# Fitting a minibinder to a bacterial PaaI family thioesterase

How can a small protein cover greasy side chains without stranding the charges and backbone groups beside them? That is the problem posed by this site on a bacterial PaaI family thioesterase. Every structure and effect described here comes from computer prediction, not from measurement.

Target sequence: MDTSPAPPLLNPFADLIGLRFSECVQGESVCHLALTPALLNPYGVAHGAVLYALADTGMGKALVSLLDAGQRCATIEIKISYFRPMTAGEVRCEAKVVHKGGRVAFLEATLYQGQEAAGQATGTFAIFAARPGR

Starting 70-residue binder: GTITVEAESLDELREKLKEVVEILIERGAKLSAKKVKKLIEKGEDAAQVAASILKYKAEKVGIELRVYLQ

Modelled complex:
Amino acid sequence: MDTSPAPPLLNPFADLIGLRFSECVQGESVCHLALTPALLNPYGVAHGAVLYALADTGMGKALVSLLDAGQRCATIEIKISYFRPMTAGEVRCEAKVVHKGGRVAFLEATLYQGQEAAGQATGTFAIFAARPGR
Amino acid sequence: GTITVEAESLDELREKLKEVVEILIERGAKLSAKKVKKLIEKGEDAAQVAASILKYKAEKVGIELRVYLQ
Repeated sequence: MDTSPAPPLLNPFADLIGLRFSECVQGESVCHLALTPALLNPYGVAHGAVLYALADTGMGKALVSLLDAGQRCATIEIKISYFRPMTAGEVRCEAKVVHKGGRVAFLEATLYQGQEAAGQATGTFAIFAARPGR
Repeated sequence: GTITVEAESLDELREKLKEVVEILIERGAKLSAKKVKKLIEKGEDAAQVAASILKYKAEKVGIELRVYLQ
């Protein structure tokens, strides 16, 4: 794995795959990614891992929008289903917190191209105290 | 154009991102300063999301935003 020289990018993985948020507020988020040739599998369709990254990141940050500065979250599990292949263009992920307890939250996300749903995910996330100094 | 933010700490990053909010609004970006600044003030994860939103909004007004944290 080639690491960037100094100074490091704030979020190098998001920059690598082109993942960006347009909204993140009150337990909801919208993130986007443009499919480039590097993000396709050998058959020319969006790699499932890239679409997973959209859903995982989208859900996690939707939850972050409800957390206090002293809290963080981490994925426990995600189930994702892909409805149709995507070969080019923008993928949009809309995520929301469905239920938030004190230590565990349940989220859902839908992947879109335009107005067509192309996949759906549900996820369970742990909520915990941030380490001192963060 | 390009805006580059380089920060050596989370506190410096937060202050510079707040400045970017104002710059982008003056350039016509459609964003809620209140909502984005609220994210900036949360933990590091939320500040990263705020930077991502600013990158997205900057692109819509023809600006590339690059953000680095030591």

The binder lays its third helix across target Phe21 and pairs its second strand with the target's Pro8–Leu10 loop. Each step makes one replacement in the working design, the best so far, and is compared with it.

## Step 1: G43N

What happens when the binder's loop glycine becomes asparagine?

Result: G43N is predicted to strengthen binding. Gly43 only grazes target Ala69, whereas Asn43 hydrogen-bonds to the backbone of target Val64 and Leu67. Binder Lys42 also gains contact with target Leu66, suggesting a better-seated loop. Asn43 joins the working design.

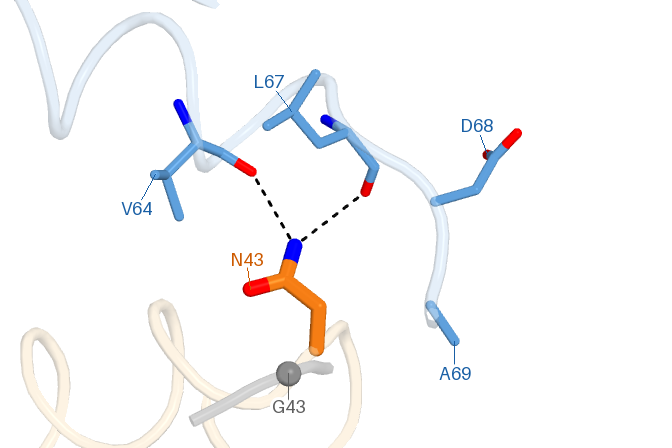
G43N near target Val64, Leu67, Asp68 and Ala69, with the old side chain gray, the new one orange and target residues blue. In every panel, a dashed line is a polar contact in that particular model; the text goes by what most predictions agree on, which may be fewer bonds.

## Step 2: Q48Y

How does an aromatic ring fare at position 48 of the third helix?

Result: Predicted binding is essentially unchanged. Tyrosine rests against target Leu10 as glutamine does, and finds no new partner. Gln48 stays.

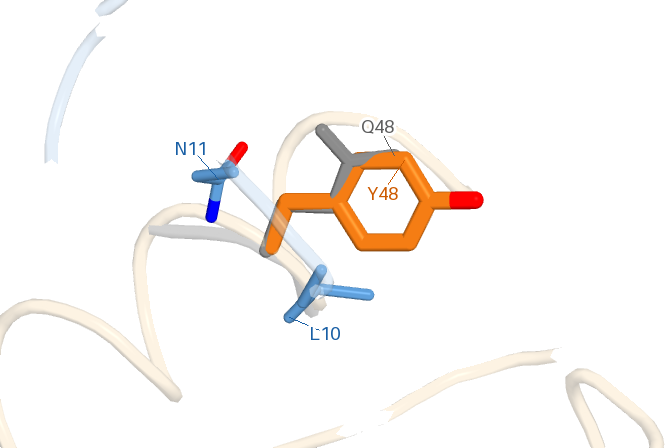
Q48Y beside target Leu10 and Asn11.

## Step 3: Y68H

What does histidine do in place of the second strand's tyrosine?

Result: The two designs perform about equally in silico. His68 keeps the contacts with target Pro7, Pro8 and Leu9 and adds a hydrogen bond to the Pro7 backbone, without evident benefit. Tyr68 remains.

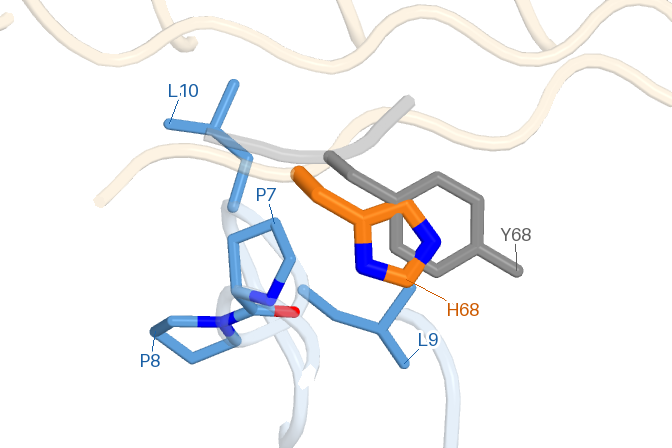
Y68H along target Pro7, Pro8, Leu9 and Leu10.

## Step 4: D45N

What follows from swapping an acid for its amide in the third helix?

Result: D45N is predicted to weaken binding. Both side chains lie against target Val64. The likely difference is charge, since Asp45 pairs with target Arg72 in the starting model and neutral asparagine cannot form a salt bridge. Asp45 is kept.

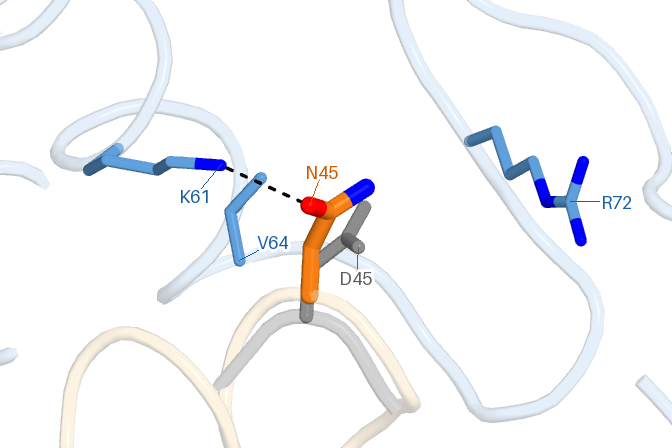
D45N among target Lys61, Val64 and Arg72.

## Step 5: E59L

How does leucine compare with glutamate farther along that helix?

Result: Leucine underperforms in silico. Glu59 forms a salt bridge with target Arg20, while Leu59 makes no lasting contact with the target. Losing that charge pairing probably explains the drop, and Glu59 stays.

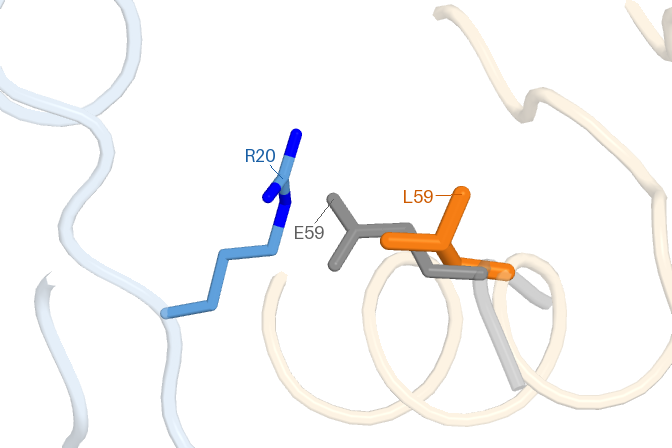
E59L near target Arg20.

## Step 6: A46L

What comes of enlarging Ala46 in the third helix?

Result: There is no clear change in predicted binding. Alanine just brushes target Val64, and leucine presses against both Val64 and Ser65. Nearby contacts shuffle: binder Asp45 gains a salt bridge with target Lys61, while binder Asn43 loses its bond to Val64. Gains and losses may cancel. Ala46 is retained.

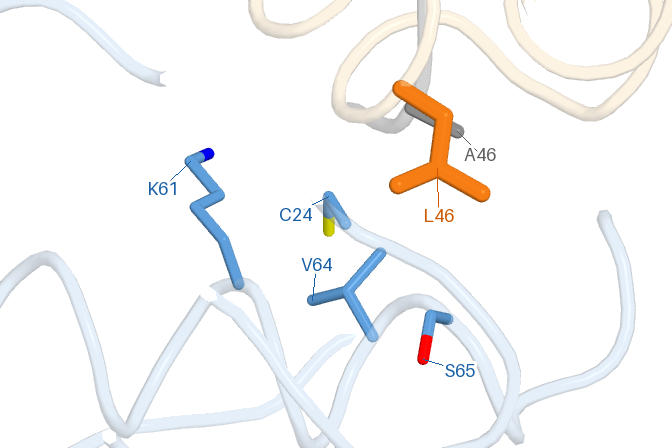
A46L among target Cys24, Lys61, Val64 and Ser65.

## Step 7: N43S

What if the loop carries serine at position 43?

Result: Serine roughly matches asparagine in silico. It sits against target Ala69 and lacks the hydrogen bonds to the Val64 and Leu67 backbone, so those bonds alone are unlikely to explain the gain over glycine. Asn43 stays.

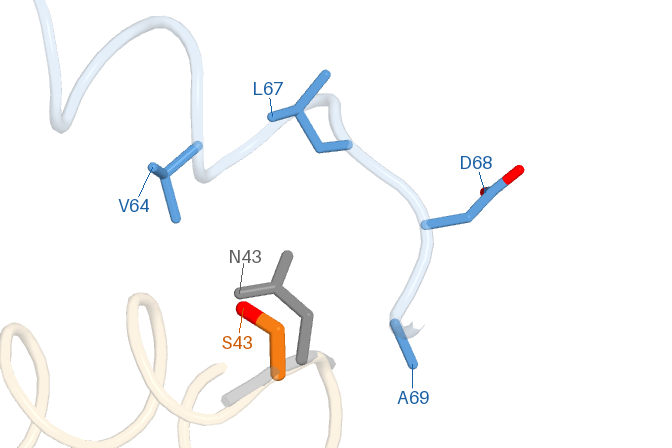
N43S near target Val64, Leu67, Asp68 and Ala69.

## Step 8: L39E

How does the second helix respond to glutamate in place of leucine?

Result: L39E is predicted to weaken binding greatly. Leu39 touches target Cys24, but Glu39 finds no stable partner, and binder Lys42 loses its packing against target Ser65 and Leu66. A charge may be poorly suited to this hydrophobic contact. Leu39 is kept.

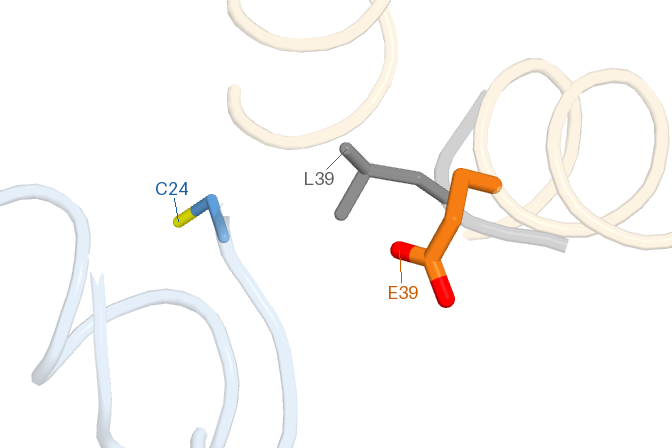
L39E near target Cys24.

## Step 9: Q48E

What does a negative charge do at position 48?

Result: Glutamate outperforms glutamine in silico. Glu48 keeps the contact with target Leu10, adds packing and a hydrogen bond with target Asn11, and forms a salt bridge with target Lys61. These added polar contacts plausibly help. Glu48 enters the working design.

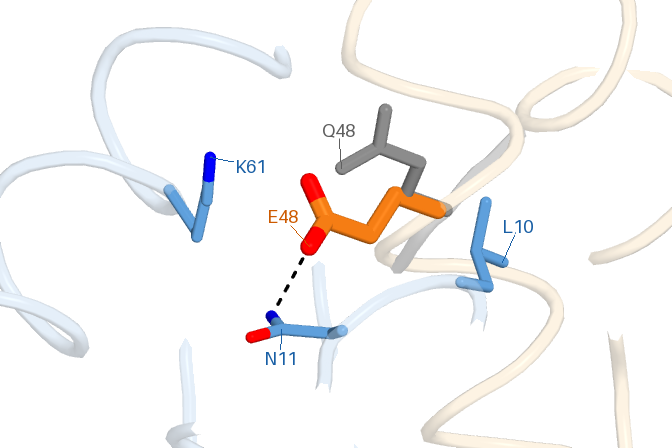
Q48E among target Leu10, Asn11 and Lys61.

## Step 10: L39A

What about a small nonpolar residue at position 39?

Result: Alanine underperforms by a wide margin in silico. Leucine's light touch on target Cys24 disappears, and binder Lys42 loses contacts with target Leu66 and Ala69. Since alanine and glutamate both fare poorly, leucine's hydrophobic bulk seems to matter, perhaps by bracing the binder's own helices. Leu39 stays.

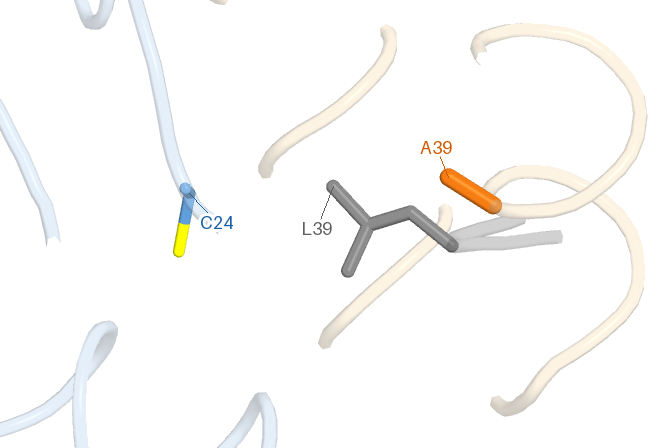
L39A near target Cys24.

## Step 11: Y56F

What is the effect of removing the hydroxyl from Tyr56 in the third helix?

Result: The change is predicted to weaken binding. Both rings lie against target Arg20, Phe21, Ser22 and His32, so their own contacts do not explain it. Elsewhere, binder Leu69 loses its backbone hydrogen bond with target Pro8, hinting at a shifted fit. Tyr56 remains.

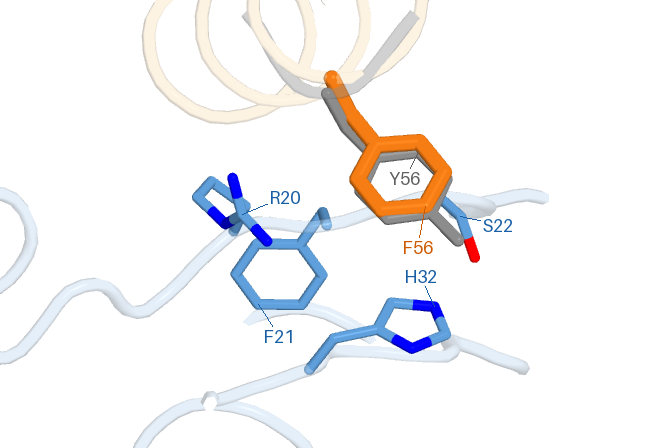
Y56F against target Arg20, Phe21, Ser22 and His32.

## Step 12: S52T

How does threonine compare with serine in the middle of that helix?

Result: Threonine is predicted to weaken binding sharply. Ser52 nestles against target Phe21 and hydrogen-bonds to its backbone. Thr52 loses that bond and only skims target Asn11, Arg20 and Phe21. Its extra methyl group probably prevents the close approach. Ser52 is kept.

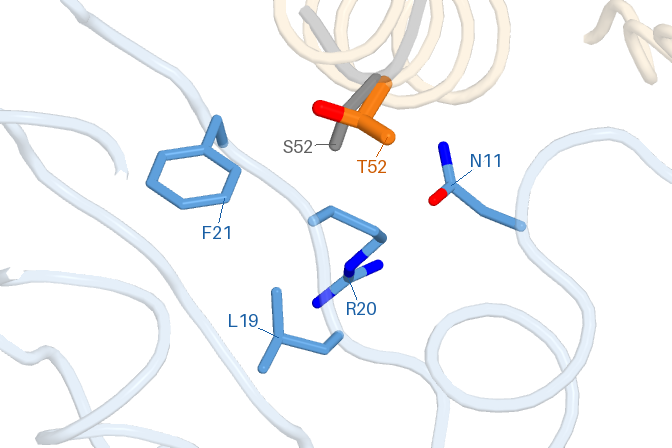
S52T among target Asn11, Leu19, Arg20 and Phe21.

## Step 13: E48R

What happens when the charge at position 48 is reversed?

Result: Arginine performs about as well as glutamate in silico. It gives up the salt bridge with target Lys61, but packs against target Leu10, hydrogen-bonds to its backbone and keeps a hydrogen bond with Asn11. Binder Asp45 and Lys55 also lose their salt bridges. Bonding to this target loop may therefore matter more than the sign of the charge. Glu48 stays.

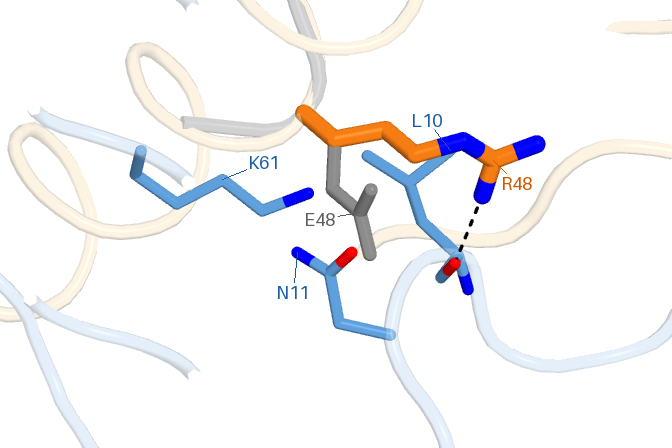
E48R among target Leu10, Asn11 and Lys61.

## Step 14: A51M

What does a longer side chain do at position 51 of the third helix?

Result: A51M underperforms in silico. Methionine packs against target Leu10, which alanine scarcely reaches. However, binder Leu13 loses its contact with Leu10, and binder Lys55 loses its salt bridge with target Asp15. Despite some new contacts elsewhere, the bulk appears to disturb the fit. Ala51 is retained.

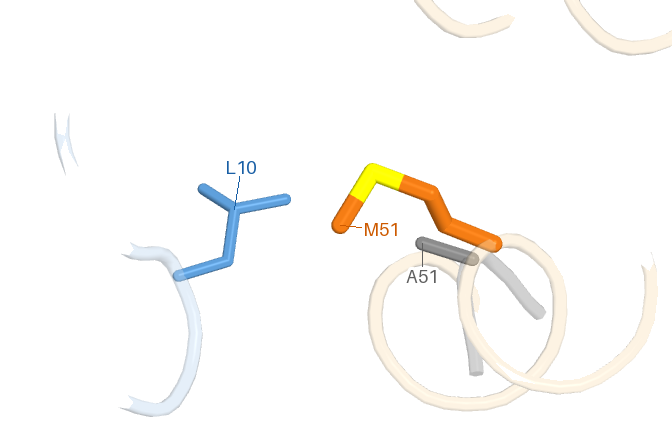
A51M beside target Leu10.

## Step 15: N43P

How does the loop take to proline at position 43?

Result: Proline is predicted to weaken binding substantially. It lies against target Asp68 and Ala69 without asparagine's hydrogen bonds, and binder Lys42 loses contacts with target Leu66 and Ala69. Serine lacks the same hydrogen bonds at no apparent cost, so proline's rigid backbone is the likelier cause. Asn43 stays.

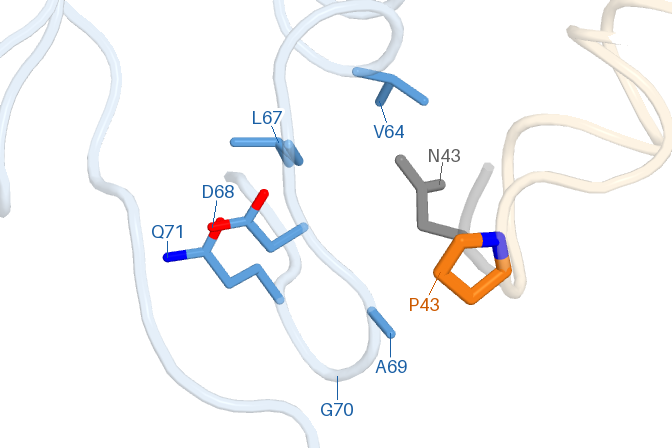
N43P near target Val64, Leu67, Asp68, Ala69, Gly70 and Gln71.

## Step 16: K57Y

What does tyrosine do in place of Lys57 in the third helix?

Result: K57Y is predicted to strengthen binding. Lysine hardly meets target Ser22, whereas tyrosine packs against it and hydrogen-bonds to its backbone. A ring with a polar tip seems to suit this exposed strand. Tyr57 is carried forward.

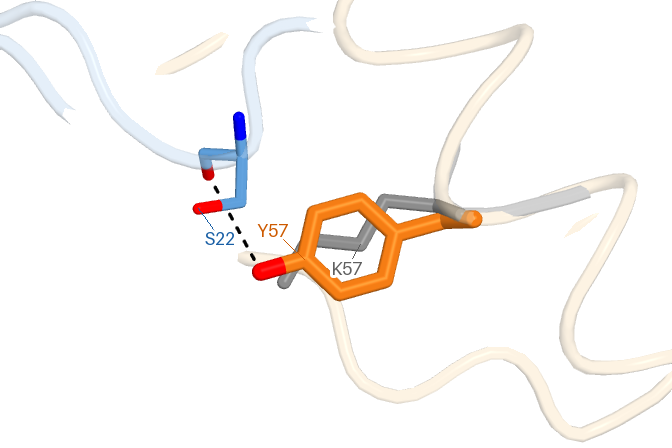
K57Y beside target Ser22.

## The final design: G43N/Q48E/K57Y

The best design overall combines these three replacements. It far outperforms the starting binder in silico, and its interface is predicted with confidence.

Final binder: GTITVEAESLDELREKLKEVVEILIERGAKLSAKKVKKLIEKNEDAAEVAASILKYYAEKVGIELRVYLQ

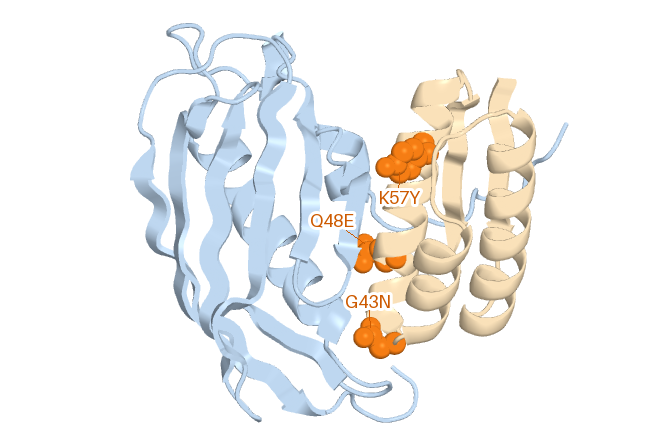
The whole final complex, with the target pale blue, the binder pale orange and the side chains that differ from the start as orange spheres.

## What does this target want from a binder?

The predictions favor a third helix lying close against the target's Arg20–Cys24 strand. Binder Val49 and Ile53 cover target Phe21, a small serine at position 52 reaches its backbone, and tyrosines at 56 and 57 pack alongside. Binder residues 67–69 add backbone pairing and packing along the target's Pro7–Leu10 loop, with tyrosine or histidine equally acceptable at 68.

Around this core, the models favor acids at binder positions 45 and 59, facing target Arg72 and Arg20. Position 48 does best with glutamate or arginine, both able to hydrogen-bond to the target loop around Asn11. Position 39 prefers leucine's hydrophobic bulk, and position 43 suits asparagine or serine.

The largest predicted penalties come from glutamate or alanine at 39, proline at 43 and threonine at 52. Neutralizing the acid at 45 or 59, putting methionine at 51 and removing the hydroxyl at 56 are also disfavored. Extra contacts alone, as at 46 and 68, do not guarantee a predicted gain.